Scientist: The target is the Roadblock/LAMTOR2 domain-containing protein from Rotaria sp. Silwood1.

Its sequence, possibly a single domain: MLKPKALSEVLAQVTNGGIQSTVLLTRDGALLAYSGFEAKDAKIIAAMASSIFAAHQRVRQTPGSALPHSIVGSGDLNMILLDAEEGKMAIASVATQLVCMVAKTNVQLGMLKAKMDALSSYLQEPLRQVSQSNN

The starting nanobody, numbered sequentially along its chain: QVQLVESGGGLVQAGGSLRLSCTASGRTDSIRAMAWFRQAPGKEREFLATVLFSLGMKYYMDSVKGRFTISRDKGKNTVYLQMDSLKPEDTAVYYCTAVDEDDDDEMYWGQGTQVTVSS

Structure prediction before any mutation:
Amino acid sequence: MLKPKALSEVLAQVTNGGIQSTVLLTRDGALLAYSGFEAKDAKIIAAMASSIFAAHQRVRQTPGSALPHSIVGSGDLNMILLDAEEGKMAIASVATQLVCMVAKTNVQLGMLKAKMDALSSYLQEPLRQVSQSNN
Amino acid sequence: QVQLVESGGGLVQAGGSLRLSCTASGRTDSIRAMAWFRQAPGKEREFLATVLFSLGMKYYMDSVKGRFTISRDKGKNTVYLQMDSLKPEDTAVYYCTAVDEDDDDEMYWGQGTQVTVSS
């Protein structure tokens, strides 16, 4: 079983190079671990990220249209990338949970995606074990 | 309790602009973020834009980035969605939402305002 402190230390390893905060959350928006911002801000990010992800949970294509650039996945949503005036945000599924990264505007979207992919790969098995132990 | 009321919807020609408002009332001092979503007929709801209050950060879905702008007034009770370069595919009911910091983890939703973009 991963402890909140151990999870936060893992998140801290990627919360650099313009990544301002990394948040681990349940699908319903409960904060599990965080790094970067204060807990109160991490909780708000978790709640908003879960709602954004839920709204786009199924990847859908309009006939004759390509998927939006911010949507990554086929059938089921894997990752959302948001680009903004004040920064960027990535939200991705890992096992049964979500991870969110918040980055400065000068971080390239490709770099943000790469950091998210790396973190997700590392967390996949630990988070899967927590889910299966509750069975 | 928090109540959200959207306004500013209506009929507009393609290429035109609208400004939506969302006013929060009730216990508003614990609201920490607000957002806009929309739902077109026969489709699922989609996220458009959010503003995180304490951080001042604004995020947009790629489909509306550069055309839509979320903003918040000085009173902290009202957010806006400025919608420019409107297209017929922007036709939808637009919803305002708010996130409260309380342990209830409630997200509040408005009743929605209709936007119709004619070609």

All structures and binding outcomes here are predictions from modelled interfaces, not measurements.

The first trial is Ala33→Gly in the nanobody's CDR1, where alanine grazes the target's Ile44 and Met48. What happens?

Colleague: It ranks lower than the starting design. Glycine keeps no lasting contact, and although new contacts appear elsewhere, the binder's Lys65 loses its salt bridge to the target's Asp83. The methyl group may help hold the loop in shape.

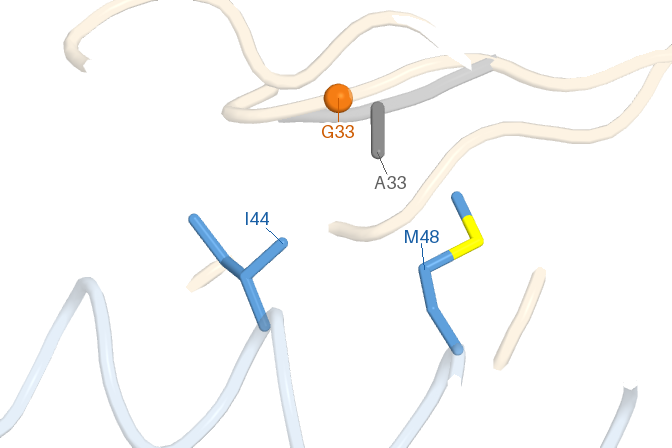
Ala33→Gly beside the target's Ile44 and Met48, with the old side chain in gray, the new in orange and target residues in blue. In every panel, a dashed line is a polar contact in that particular model; some don't hold up in repeat predictions, and the text doesn't count them.

Scientist: The binder's Thr50, in CDR2, rests against the target's Met48. What about Thr50→Tyr?

Colleague: That ranks far lower, and the nanobody can no longer be placed reliably on the target. A space that suits threonine probably cannot hold a large ring.

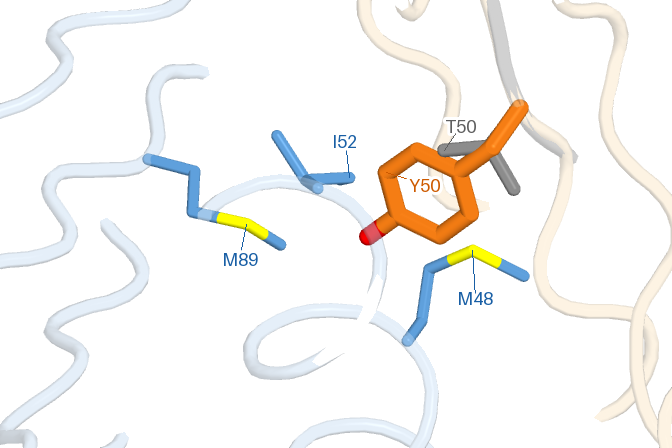
Thr50→Tyr, laid onto the earlier design's pose, with the target's Met48, Ile52 and Met89.

Scientist: Also in CDR2, Leu52 brushes the target's Ile44 and Ile45. How does Leu52→Asn fare?

Colleague: Far lower as well, with no dependable binding arrangement. Asparagine is close to leucine in size, so the likely problem is a polar amide facing hydrophobic side chains that offer it no hydrogen bonds.

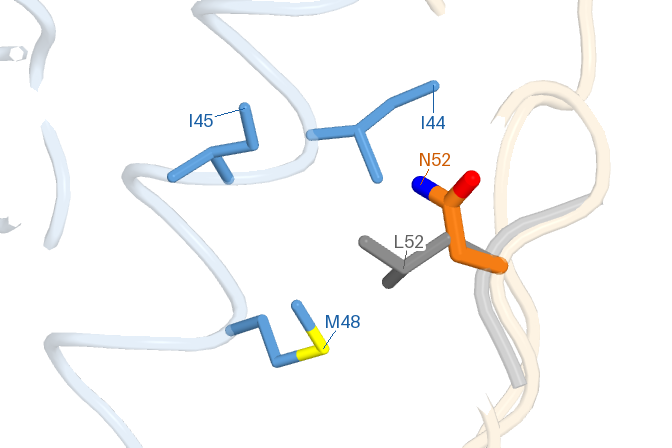
Leu52→Asn near the target's Ile44, Ile45 and Met48.

Scientist: In CDR3, Asp105 makes no lasting contact with the target. What does Asp105→Val do?

Colleague: It ranks far higher and becomes the best design so far. Valine settles against the target's Lys43, plausibly along the hydrocarbon stem of that side chain. Removing a charge from a very acidic loop may also help, since one new contact seems little to explain so large a gain.

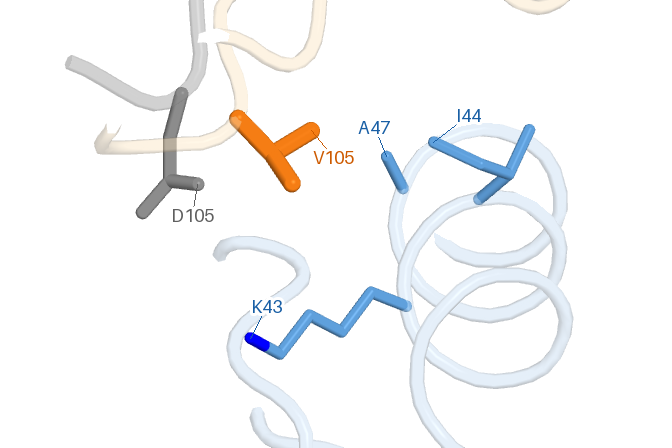
Asp105→Val with the target's Lys43, Ile44 and Ala47.

Scientist: With Val105 in place, the binder's Leu52 only skims the target's Ile45. And Leu52→Phe?

Colleague: The design ranks higher, so Phe52 is carried forward. The ring reaches the target's Ile44, Ile45, Met48 and Met89. It appears to fill a hydrophobic hollow between helix and strand that leucine leaves partly empty.

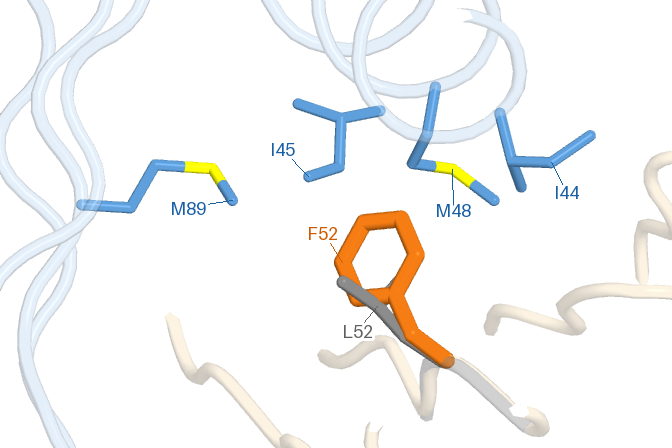
Leu52→Phe among the target's Ile44, Ile45, Met48 and Met89.

Scientist: Then comes Phe52→Lys, replacing the ring that sits among those isoleucines and methionines.

Colleague: This falls far lower than the best design so far, and its placement on the target is uncertain. Burying a charge among nonpolar residues is costly. Together with the asparagine result, this suggests the site needs a hydrophobic side chain.

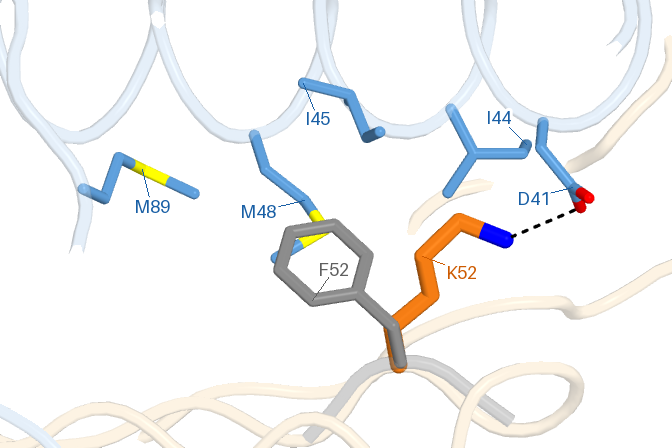
Phe52→Lys with the target's Asp41, Ile44, Ile45, Met48 and Met89.

Scientist: Ser54 in CDR2 forms a hydrogen bond with the target's Asp41. Does Ser54→Gln change anything?

Colleague: The rank is about the same, and serine stays. Glutamine gives up the bond and only lightly touches the target's Lys40 and Asp41. That bond may be worth little because water can substitute for it.

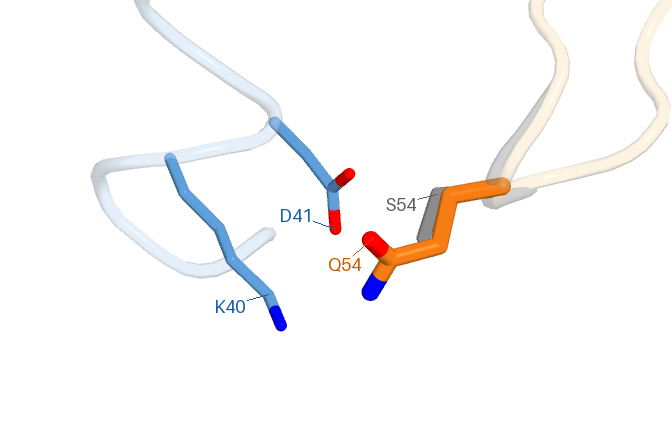
Ser54→Gln beside the target's Lys40 and Asp41.

Scientist: Further along CDR2, Tyr59 lies against the target's Leu82, Lys88 and Met89. Where does Tyr59→Arg land?

Colleague: Higher, making it the best design so far. Arginine keeps those neighbors and adds the target's Asp83 and Gly87, a salt bridge to Glu86 and a hydrogen bond to the backbone of Lys88. Its long stem seems to preserve the packing while its charged tip finds polar partners.

The surrounding binder residues adjust too. Met57 leaves the target's Phe37 for Ile45 and Met89, and Tyr60 forms a backbone-to-backbone hydrogen bond with the target's Asp83, while Met61 and Asp62 lose some interactions.

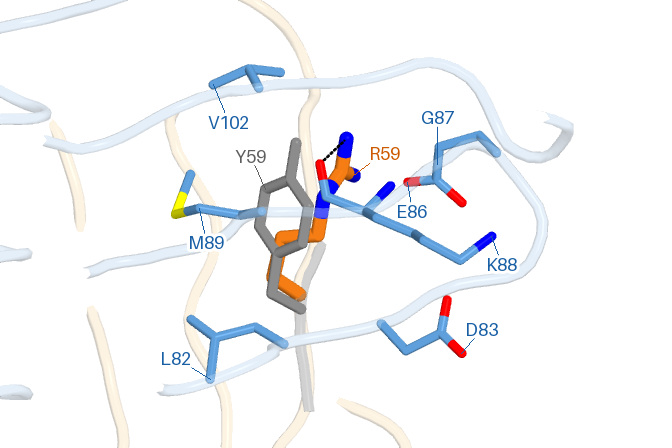
Tyr59→Arg with the target's Leu82, Asp83, Glu86, Gly87, Lys88, Met89 and Val102.

Scientist: The design now carries Val105, Phe52 and Arg59. Its Leu55, in CDR2, leans on the target's Phe37 and Asp41. What about Leu55→Pro?

Colleague: That one ranks lower. Proline has no sustained contact with the target, the binder's Ser54 loses its hydrogen bond to Asp41, and its Met57 comes away from Ile45. A short ring that constrains the backbone probably both loses leucine's reach and disturbs the loop.

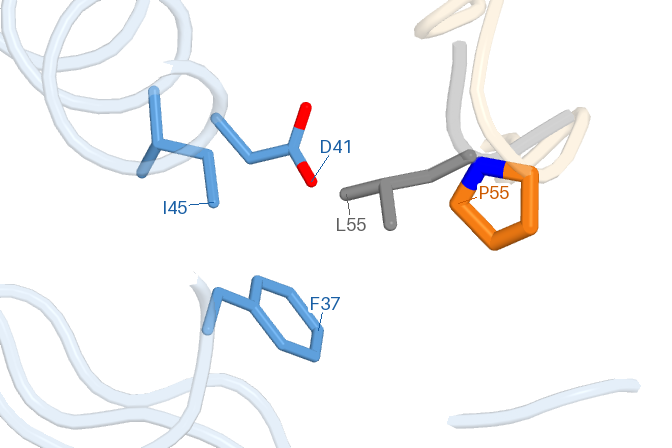
Leu55→Pro near the target's Phe37, Asp41 and Ile45.

Scientist: Met107 in CDR3 sits against the target's Met48 and Ser51. How does Met107→Val compare?

Colleague: It ranks about level, so methionine remains. The shorter valine just brushes the target's Ala47 and Ser51, while the binder's Val99 picks up contact with Met48, which may make up the difference.

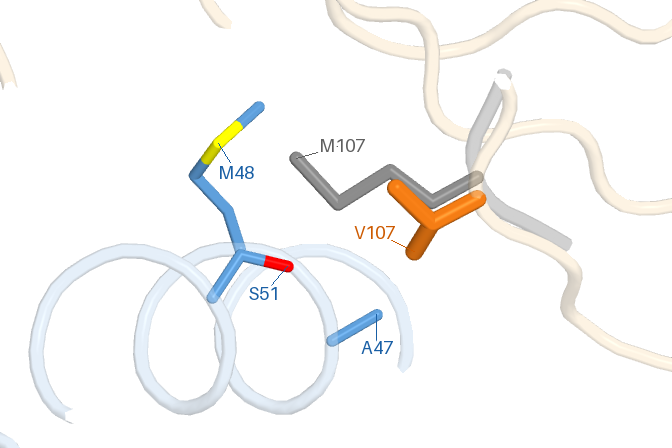
Met107→Val with the target's Ala47, Met48 and Ser51.

Scientist: Back to the binder's Leu55, against the target's Phe37 and Asp41. What does Leu55→Phe give?

Colleague: A far lower rank. Phenylalanine keeps both contacts and adds the target's Ile45, but the binder's Met57 loses Ile45 and its Arg59 loses Asp83. The ring may crowd its neighbors out of position, though these changes don't fully account for the size of the drop.

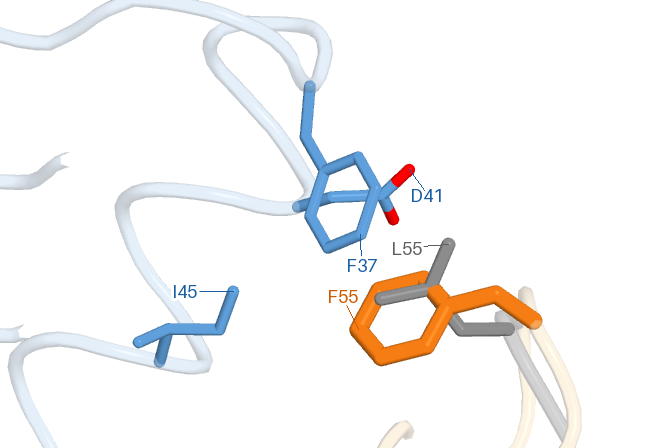
Leu55→Phe with the target's Phe37, Asp41 and Ile45.

Scientist: In the design with Arg59, the binder's Ser54 hydrogen-bonds to both Lys40 and Asp41 of the target. How does Ser54→Gln do in this setting?

Colleague: Again the rank hardly moves, and serine is kept. Glutamine rests against Lys40 and makes neither bond, which suggests they add little to predicted binding.

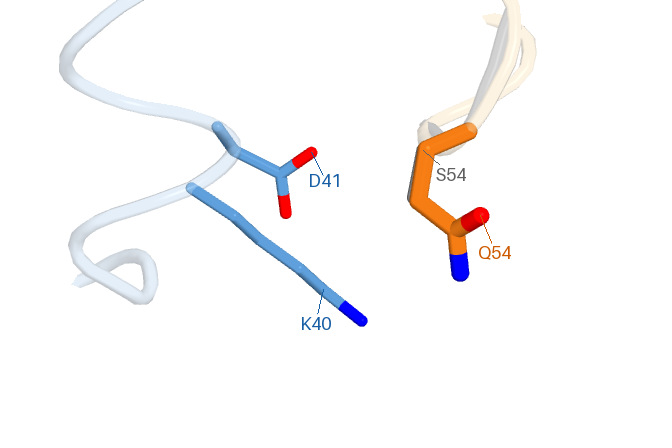
Ser54→Gln in the Arg59 design, beside the target's Lys40 and Asp41.

Scientist: The binder's Ala33 still sits in light contact with the target's Ile44 and Met48. What happens with Ala33→Pro?

Colleague: The design ranks far lower. Proline holds no contact of its own, and the binder's Met34 meets Ile44 and Met48 instead. Its Arg32 loses Ile44, and its Met57 loses Ile45 and Met89. Glycine loosens a backbone and proline restricts it, so both results fit the idea that alanine supports the shape CDR1 needs.

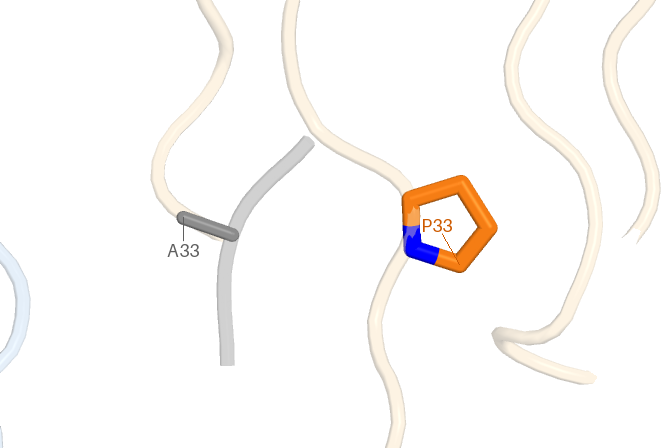
Ala33→Pro, with the old binder laid onto the new pose and no target residue close enough to be drawn.

Scientist: Ser54→Gly removes the side chain that hydrogen-bonds to the target's Lys40 and Asp41. What is the effect?

Colleague: There is no real change in rank, so serine stays. Glycine only grazes Asp41, and the binder's Met57 slips off the target's Ile45. With both a longer side chain and none at all tolerated, position 54 looks permissive.

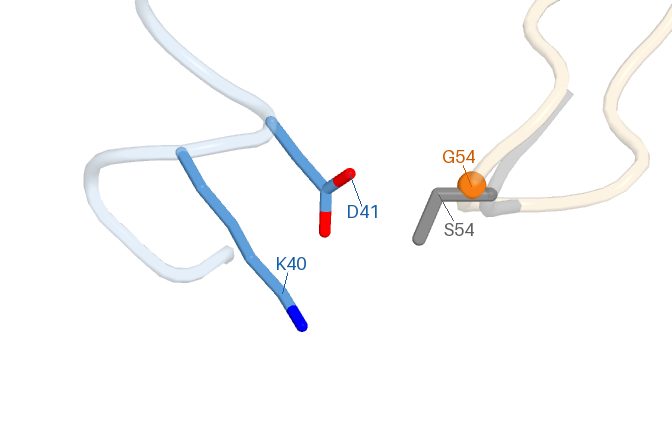
Ser54→Gly beside the target's Lys40 and Asp41.

Scientist: And Leu55→Tyr, at the binder position that rests on the target's Phe37 and Asp41?

Colleague: It ranks lower. Tyrosine retains both contacts and adds a hydrogen bond to Asp41, but the binder's Met57 loses Ile45 and Met89, and its Arg59 loses Asp83. The new bond might explain why the drop is smaller than with phenylalanine. Leucine seems to fit here without unsettling the rest of CDR2, which none of the replacements manages.

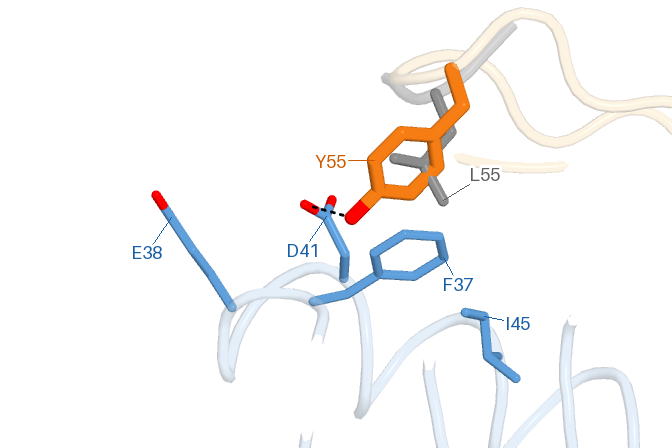
Leu55→Tyr with the target's Phe37, Glu38, Asp41 and Ile45.

Scientist: Which design is best overall?

Colleague: The one carrying Leu52→Phe/Tyr59→Arg/Asp105→Val. It ranks far higher than the start, and its interface is predicted with confidence.

Its sequence: QVQLVESGGGLVQAGGSLRLSCTASGRTDSIRAMAWFRQAPGKEREFLATVFFSLGMKRYMDSVKGRFTISRDKGKNTVYLQMDSLKPEDTAVYYCTAVDEDDDVEMYWGQGTQVTVSS

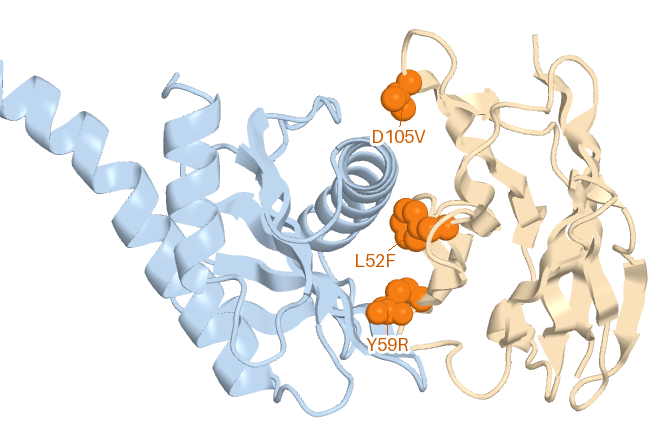
The whole final complex, with the target in pale blue, the binder in pale orange and the side chains that differ from the start as orange spheres.

Scientist: So what does this target want from a binder?

Colleague: The predictions favor hydrophobic cover for the target helix bearing Ile44, Ile45 and Met48. The binder's Phe52 provides this and also reaches the target's Met89, with Ala35, Thr50, Met57 and Val99 around it. Valine is preferred to aspartate at binder position 105, beside the target's Lys43. The framework's Phe37 and Phe47 extend the packing to the target's Ile52, although no trial tests them.

Along the target's stretch from Leu82 to Met89, the predictions favor a long, positively charged side chain at binder position 59, able to lie against the strands and pair with Glu86. The binder's Tyr60 and Lys65 add polar links to the target's Asp83.

They also favor keeping the binder's Ala33, Thr50 and Leu55, while position 54 accepts glutamine or glycine and position 107 accepts valine. The changes to avoid are polar or charged side chains at 52, a bulky ring at 50, glycine or proline at 33, and proline or aromatic rings at 55, where even an added contact comes with a lower rank.